Interface edits in a minibinder against a bacterial two-component transcriptional regulator

A proline on one of the target's helices marked the binding site, amid nonpolar side chains bordered by lysines and an acidic patch. The target was a bacterial two-component transcriptional regulator of the winged helix family, and the binder had 89 residues.

Target sequence: MAQKQSKILIVENDLPVAHTLELKLSKAGYLTKVVTDGEEALVTLEKEKYDLILLDLVLPKMDGFDFLAKLSSNKFAPRVLVLTNLSQDEDVKRAKDLGAEHYYIKANTPIVKVVDKIQELLG

Starting binder: DEEEEEIFDEILEEIWELLQIIRKLIEKYGFYEDPIVKKLLKRIEKHYKKLFRPEDGSEEYLEIAMELLELVEQLLEYVKEKVEEAENQ

Here is the predicted structure of the unmutated complex.
Amino acid sequence: MAQKQSKILIVENDLPVAHTLELKLSKAGYLTKVVTDGEEALVTLEKEKYDLILLDLVLPKMDGFDFLAKLSSNKFAPRVLVLTNLSQDEDVKRAKDLGAEHYYIKANTPIVKVVDKIQELLG
Amino acid sequence: DEEEEEIFDEILEEIWELLQIIRKLIEKYGFYEDPIVKKLLKRIEKHYKKLFRPEDGSEEYLEIAMELLELVEQLLEYVKEKVEEAENQ
């Protein structure tokens, strides 16, 4: 049986940032898809299976907190890593209470650290 | 080869760092609708498209990545000039 590539949903509205993540993760062997808001993310998750979500909390339409809250009712929900510039302690606690597994601040985090964490989680 | 992969990775880390600075300034000063910002972002997207789907598994991807970095640097320099203009008013 052939080894299946893990698939990552990138929820990020800054397209150059999202595409830099896509390039790094694709080079590391992952399939990726970019969506730019929480509503699009929910629709995408209904149609395709993903192994991990990279989530910016600052999104148009449905923000990342509302997205996380809605995701909690999906028993097949993927693991969530937050990658955002919201840096207040209450933002971190709220995201983790809603099911985020890890929380990284984009401005303080080299992209290699994000990729290393994903490889630790997914292989 | 491994040396080219390391150089490519270094280019992407630099782009990543510059993009965080650029986003912060554009948001703070509201430059999203500036026509030069829009033009440079469009050129940046074209280069990502080439990198994500190279036409023939091209050995030229480092050259394209360096061009992308130059565009990101041009965008940052332009945004810094706009910030100076706004703060000198």
């Amino acid at each position: 049986m052939a080894q299946k590539q893990s698939k990552i949903l990138i929820v990020e509205n800054d397209l150059p940032v999202a595409h830099t993540l896509e390039l790094k993760l694709s080079k590391a062997g992952y399939l990726t898809k970019v969506v730019t808001d929480g509503e699009e993310a929910l629709v995408t998750l209904e149609k395709e299976k993903y192994d991990l979500i990279l989530l910016d909390l600052v999104l148009p339409k449905m923000d990342g907190f509302d997205f996380l809250a809605k995701l909690s009712s999906n028993k097949f929900a993927p693991r969530v890593l937050v990658l955002t510039n919201l840096s207040q302690d209450e933002d971190v606690k709220r995201a983790k209470d809603l099911g985020a597994e890890h929380y990284y601040i984009k401005a303080n985090t080299p992209i290699v650290k994000v990729v290393d964490k994903i490889q630790e989680l997914l292989g | 080869d491994e040396e080219e992969e390391e150089i490519f990775d270094e280019i992407l880390e630099e782009i990543w760092e510059l993009l965080q600075i650029i986003r912060k300034l554009i948001e703070k000063y509201g430059f999203y609708e500036d026509p030069i910002v829009k033009k440079l972002l469009k050129r940046i997207e074209k280069h990502y498209k080439k990198l994500f789907r190279p036409e023939d598994g091209s050995e030229e991807y480092l050259e394209i990545a360096m061009e992308l970095l130059e565009l990101v640097e041009q965008l940052l320099e332009y945004v810094k000039e706009k910030v100076e203009e706004a703060e000198n008013q």

Nothing was measured in a laboratory; all structures and outcomes were computed. Each variant was made from, and compared with, the best design so far. All edits were to the binder.

Predicted binding held with glutamate 5 to arginine, aspartate 9 to glycine and phenylalanine 52 to methionine, so the starting design stayed. Glycine gave up salt bridges to target Lys24 and Lys27, while methionine still lay against target Glu22 and Leu23. Binder Glu13 and Tyr61 took up the two lysines, perhaps compensating.

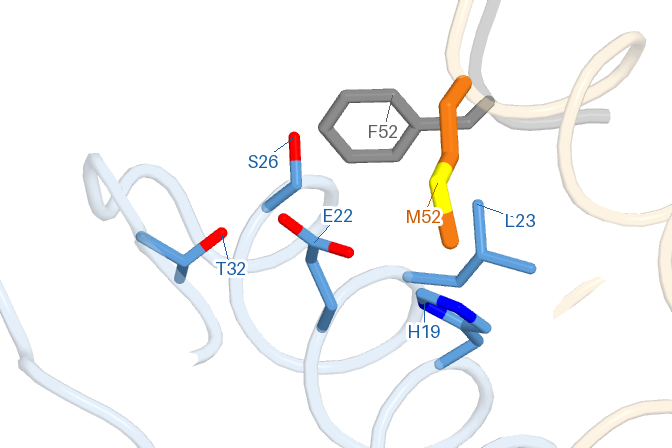
Phenylalanine 52 to methionine, with the old side chain gray, the new one orange, and target residues including His19, Glu22 and Leu23 blue. The close-ups each come from a single predicted structure, whose polar contacts are dashed; a bond that most other predictions lack is treated as absent in the text.

Introducing leucine 12 to glutamate, leucine 19 to phenylalanine and glutamine 20 to asparagine greatly loosened the modelled grip, leaving no reliable pose. The leucines, on the binder's first helix, had covered target Pro16, Val17 and Leu23, a nonpolar surface that may have resisted the added charge or altered shape.

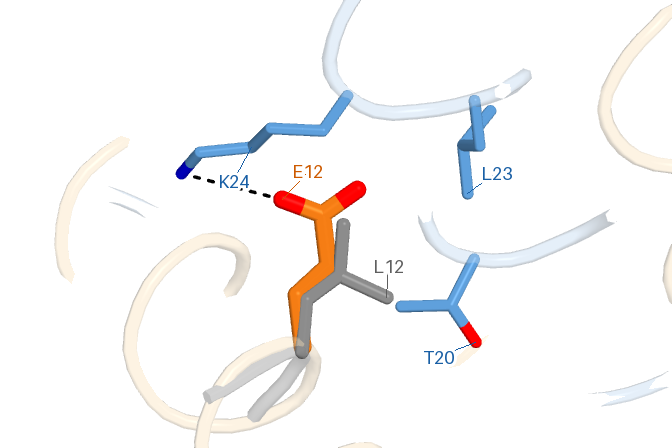
Leucine 12 to glutamate beside target Thr20, Leu23 and Lys24.

Tryptophan 16 to methionine, glutamate 45 to phenylalanine and tyrosine 48 to valine gave a large predicted loss in affinity. The binder could not be placed with confidence. Its tryptophan had spanned target Val17, Leu21, Leu83 and Ile111, and its tyrosine had covered target Pro16 and His19; smaller replacements probably left gaps.

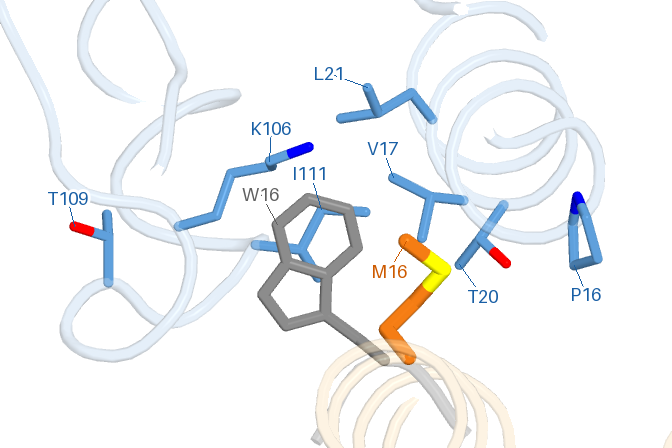
Tryptophan 16 to methionine, laid onto the earlier pose, near target Val17, Leu21 and Ile111.

Glutamate 13 to tryptophan, tryptophan 16 to serine and arginine 23 to histidine shifted computed binding very unfavorably. No dependable complex emerged. Serine presumably could not fill the tryptophan's place, and the arginine that had paired with target Glu12 and Asp14 was also gone.

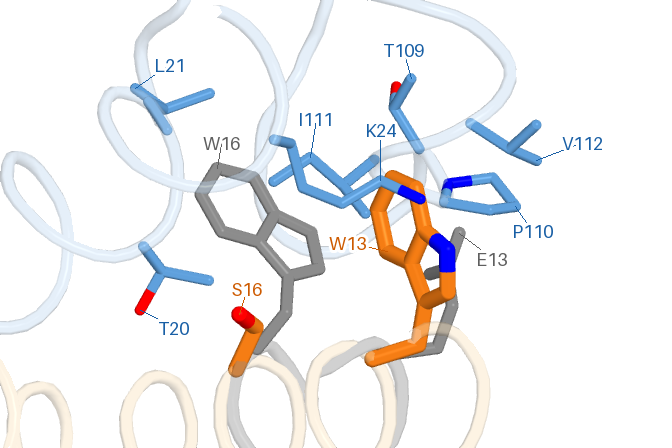
Tryptophan 16 to serine and glutamate 13 to tryptophan, laid onto the earlier pose, near target Leu21, Pro110 and Ile111.

For glutamate 5 to glutamine, aspartate 9 to glutamine and tryptophan 16 to leucine, predicted binding deteriorated sharply, and the pose was uncertain. Binder positions 5 and 9 had tolerated other edits, making the leucine the likelier cause. Though nonpolar, it lacked the broad ring and the NH that had bonded to the backbone of target Thr109.

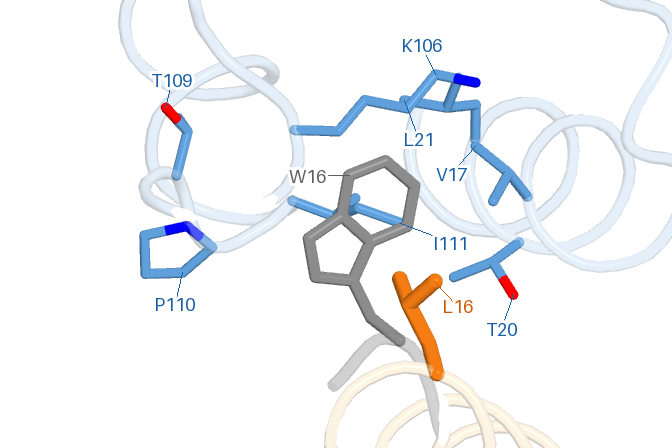
Tryptophan 16 to leucine among target Val17, Leu21, Thr109 and Ile111.

Modelled binding worsened greatly with glutamate 13 to tryptophan, glutamate 45 to leucine and leucine 51 to tryptophan. Each new side chain found something to rest on, but the glutamates' hydrogen bonds to target His19 and the Ile111 and Val112 backbone disappeared. Binder Gln20 and Ile44 also lost their packing, suggesting that the added bulk displaced the helices.

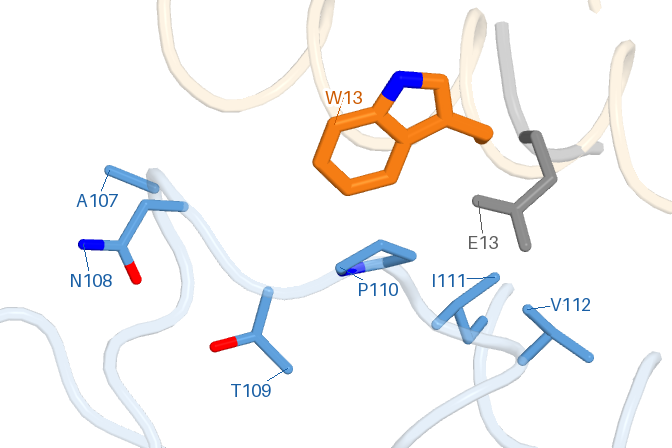
Glutamate 13 to tryptophan beside target Thr109, Pro110, Ile111 and Val112.

Grafting phenylalanine 8 to valine, leucine 19 to glutamate and glutamate 45 to glutamine onto the starting design severely weakened its predicted grip. Valine fell short of target Lys27, and glutamine only grazed target His19. The new glutamate bonded to target Thr20 but put a charge against nonpolar Pro16 and Val17, where shedding water was probably costly.

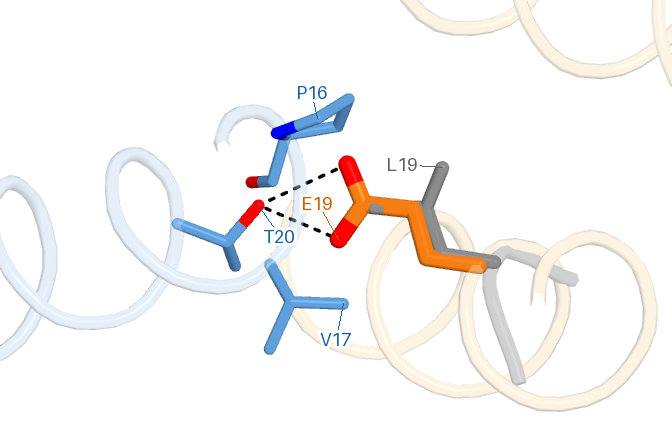
Leucine 19 to glutamate beside target Pro16, Val17 and Thr20.

Glutamate 13 to aspartate, glutamine 20 to phenylalanine and leucine 41 to histidine brought an expected loss in affinity. The shorter acid left target Pro110, Ile111 and Val112 to pair with Lys24. Phenylalanine traded target Ala107 for Val17, and histidine found no steady partner. The cost could not be assigned to one edit.

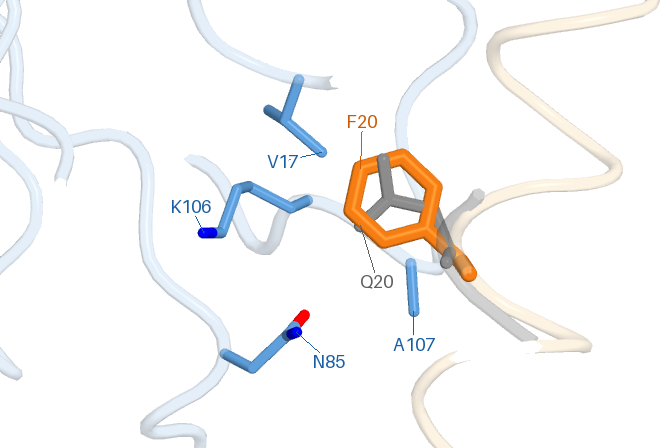
Glutamine 20 to phenylalanine near target Val17, Asn85, Lys106 and Ala107.

Glutamate 5 to methionine, arginine 23 to tryptophan and leucine 41 to histidine left computed binding about where it was, and were not kept. Salt bridges to target Glu12 and Asp14 vanished, but both new rings hydrogen-bonded to Asp14, possibly offsetting the loss. Methionine stayed against target Lys27.

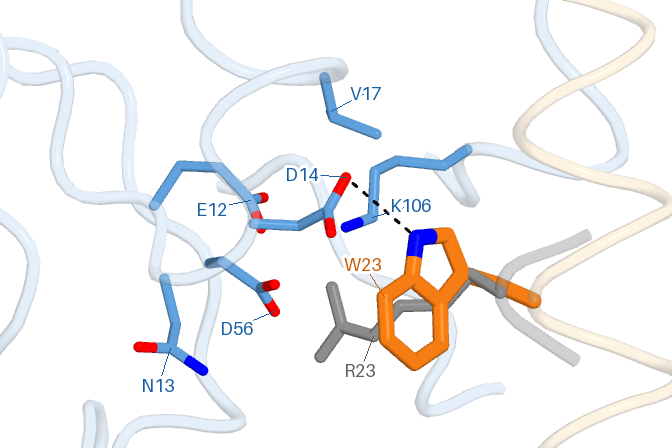
Arginine 23 to tryptophan near target Glu12, Asp14 and Lys106.

With isoleucine 26 to valine, tyrosine 48 to phenylalanine and aspartate 56 to leucine, predicted binding improved, and all three edits were carried forward. Only position 48, on the binder's second helix, made steady target contact. Losing its hydroxyl turned a hydrogen bond with target Thr20 into packing, while the ring stayed on Pro16, His19 and Leu23. A nonpolar ring may have suited this patch, though the other edits could have acted indirectly.

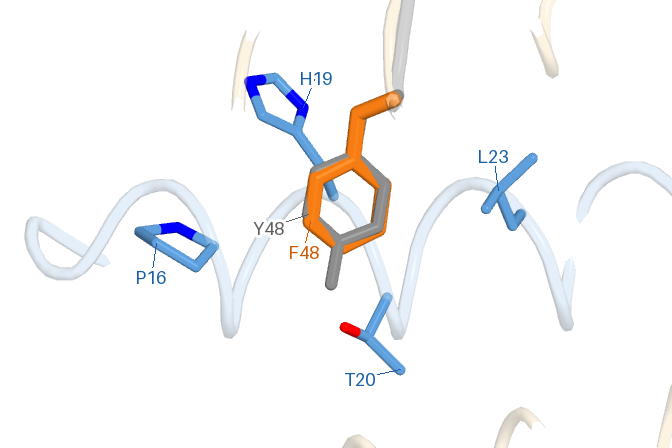
Tyrosine 48 to phenylalanine against target Pro16, His19, Thr20 and Leu23.

Against this new best design, modelled binding worsened with glutamate 5 to aspartate, phenylalanine 8 to histidine and glutamate 45 to threonine. Aspartate changed little, but histidine only brushed target Lys27, where phenylalanine had packed. Threonine touched target Leu15 without the former hydrogen bond to His19. Either loss may have mattered.

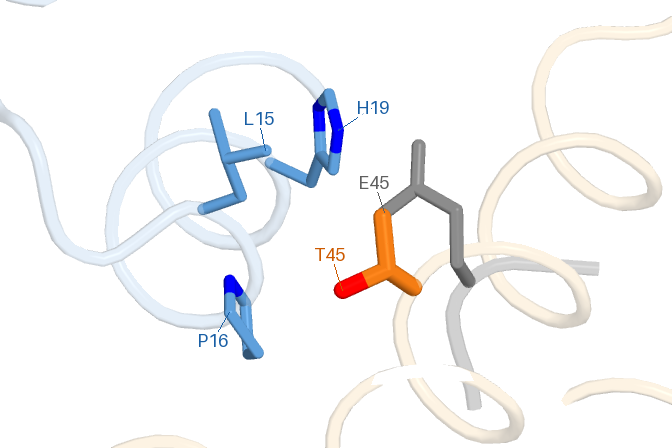
Glutamate 45 to threonine near target Leu15, Pro16 and His19.

Adding leucine 12 to asparagine, glutamate 13 to leucine and leucine 19 to tyrosine greatly loosened the predicted grip, and no trustworthy pose remained. Asparagine was probably a poor match for target Leu23, leucine's side chain could not bond to the target backbone, and tyrosine may have crowded target Pro16 and Val17.

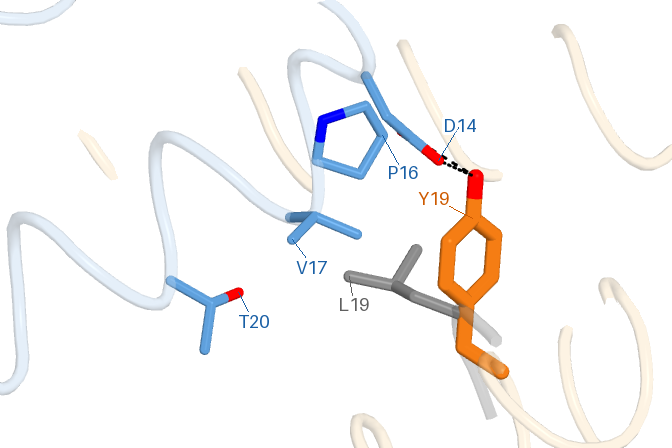
Leucine 19 to tyrosine near target Asp14, Pro16, Val17 and Thr20.

Leucine 12 to tryptophan, arginine 23 to glutamine and glutamate 27 to arginine shifted computed binding favorably and were all retained. Tryptophan covered target Thr20 as well as Leu23 and Lys24. Glutamine exchanged a salt bridge for hydrogen bonds to target Glu12, Asp14, Asn85 and Lys106. Where glutamate had made no steady contact, arginine paired with target Glu12 and Asp56 and bonded to Asn13 and the Val58 backbone. Moving the positive charge one helical turn plausibly engaged more of the acidic patch, although no edit was tested alone.

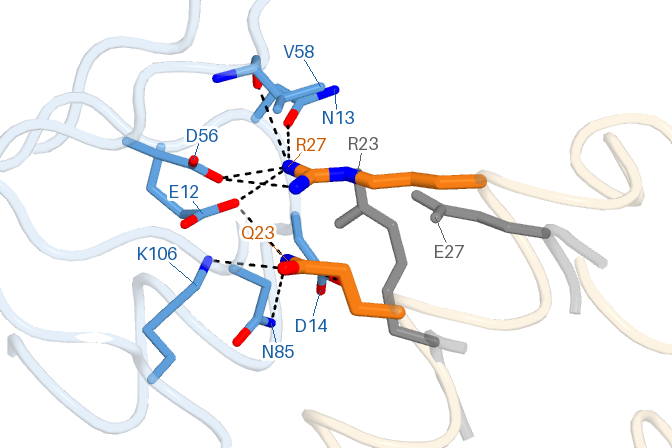
Arginine 23 to glutamine and glutamate 27 to arginine among target Glu12, Asp14, Asp56 and Asn85.

In that updated design, predicted binding deteriorated steeply with glutamine 20 to histidine, glutamine 23 to threonine and leucine 51 to valine. Valine still touched target Leu23, but histidine lost the bond to target Asn85, and the shorter threonine reached only target Asp14. Binder Arg27 also parted from target Glu12, suggesting an interdependent polar network.

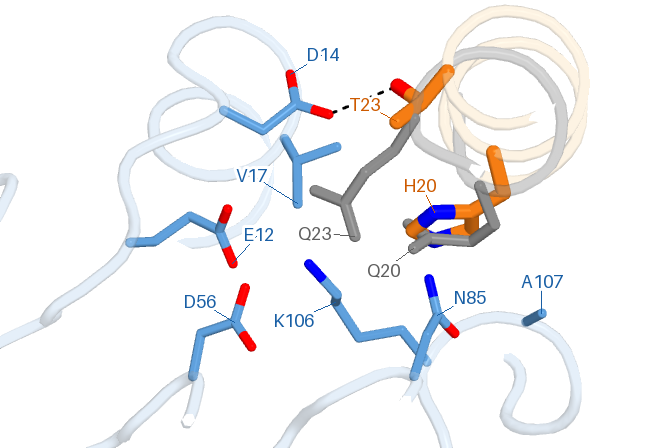
Glutamine 20 to histidine and glutamine 23 to threonine near target Glu12, Asp14, Asn85 and Lys106.

Modelled binding became far worse with aspartate 9 to asparagine, tryptophan 12 to valine and isoleucine 15 to alanine. The pose was unresolved. The edits removed the charge paired with target Lys24 and shrank side chains near target Thr20 and Leu23, probably leaving that helix poorly covered.

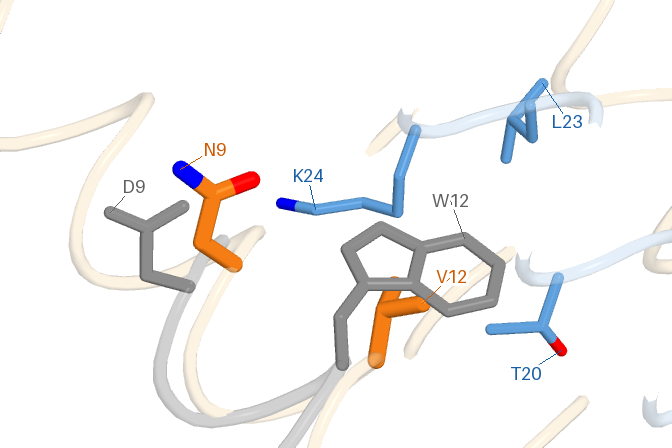
Tryptophan 12 to valine and aspartate 9 to asparagine, laid onto the earlier pose, beside target Thr20, Leu23 and Lys24.

Leucine 19 to methionine, glutamine 20 to alanine and isoleucine 44 to valine produced a large drop in expected affinity. Valine stayed on target Pro16, but methionine lost target Val17 and alanine lost target Ala107. Binder Trp12, Gln23 and Arg27 also shed contacts, so the fit may have slackened along the first helix.

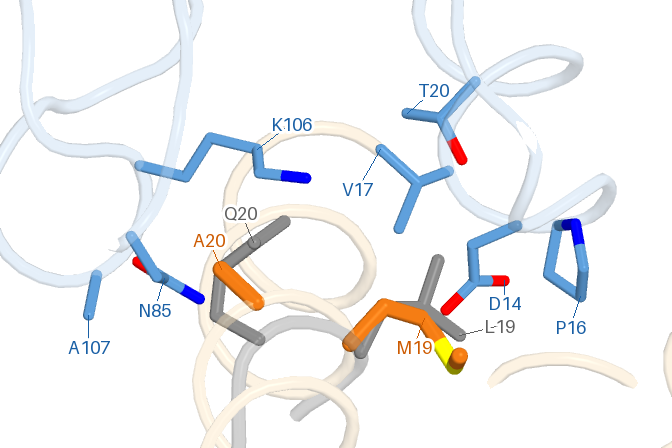
Glutamine 20 to alanine and leucine 19 to methionine near target Pro16, Val17, Asn85 and Ala107.

The best design overall carried Trp12, Gln23, Val26, Arg27, Phe48 and Leu56. It had a confidently modelled interface and was predicted to bind far better than the start.

Final binder: DEEEEEIFDEIWEEIWELLQIIQKLVRKYGFYEDPIVKKLLKRIEKHFKKLFRPELGSEEYLEIAMELLELVEQLLEYVKEKVEEAENQ

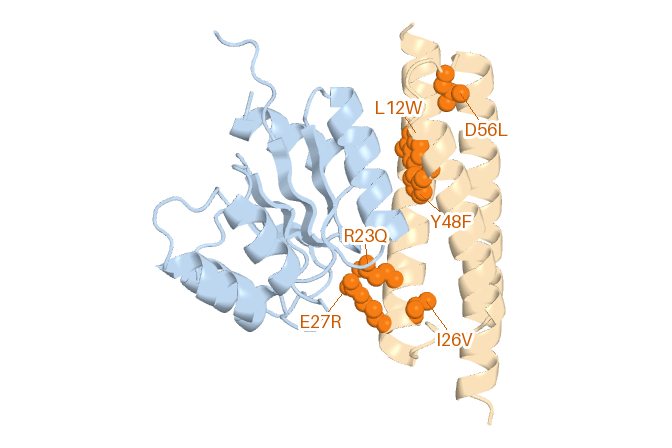
The final complex, with the target pale blue, the binder pale orange and side chains differing from the start as orange spheres.

Because edits came in groups, preferences at single positions remained inferences. The predictions favored a nonpolar center, with binder Trp16 between target Val17, Leu21, Leu83 and Ile111, binder Leu19 and Phe48 around target Pro16, and binder Trp12 over target Leu23. At the acidic patch and its rim, they favored long hydrogen-bonding side chains, binder Gln20 and Gln23, followed by the positive charge of Arg27. Binder Glu13 and Glu45 supplied bonds to the target's backbone and His19, although these were sometimes lost without penalty, and binder positions 5, 9 and 52 tolerated some change. The predictions disfavored variants that shrank binder Trp16, put small or polar residues at position 12, replaced Glu13, Leu19 or Gln20, or shortened Gln23.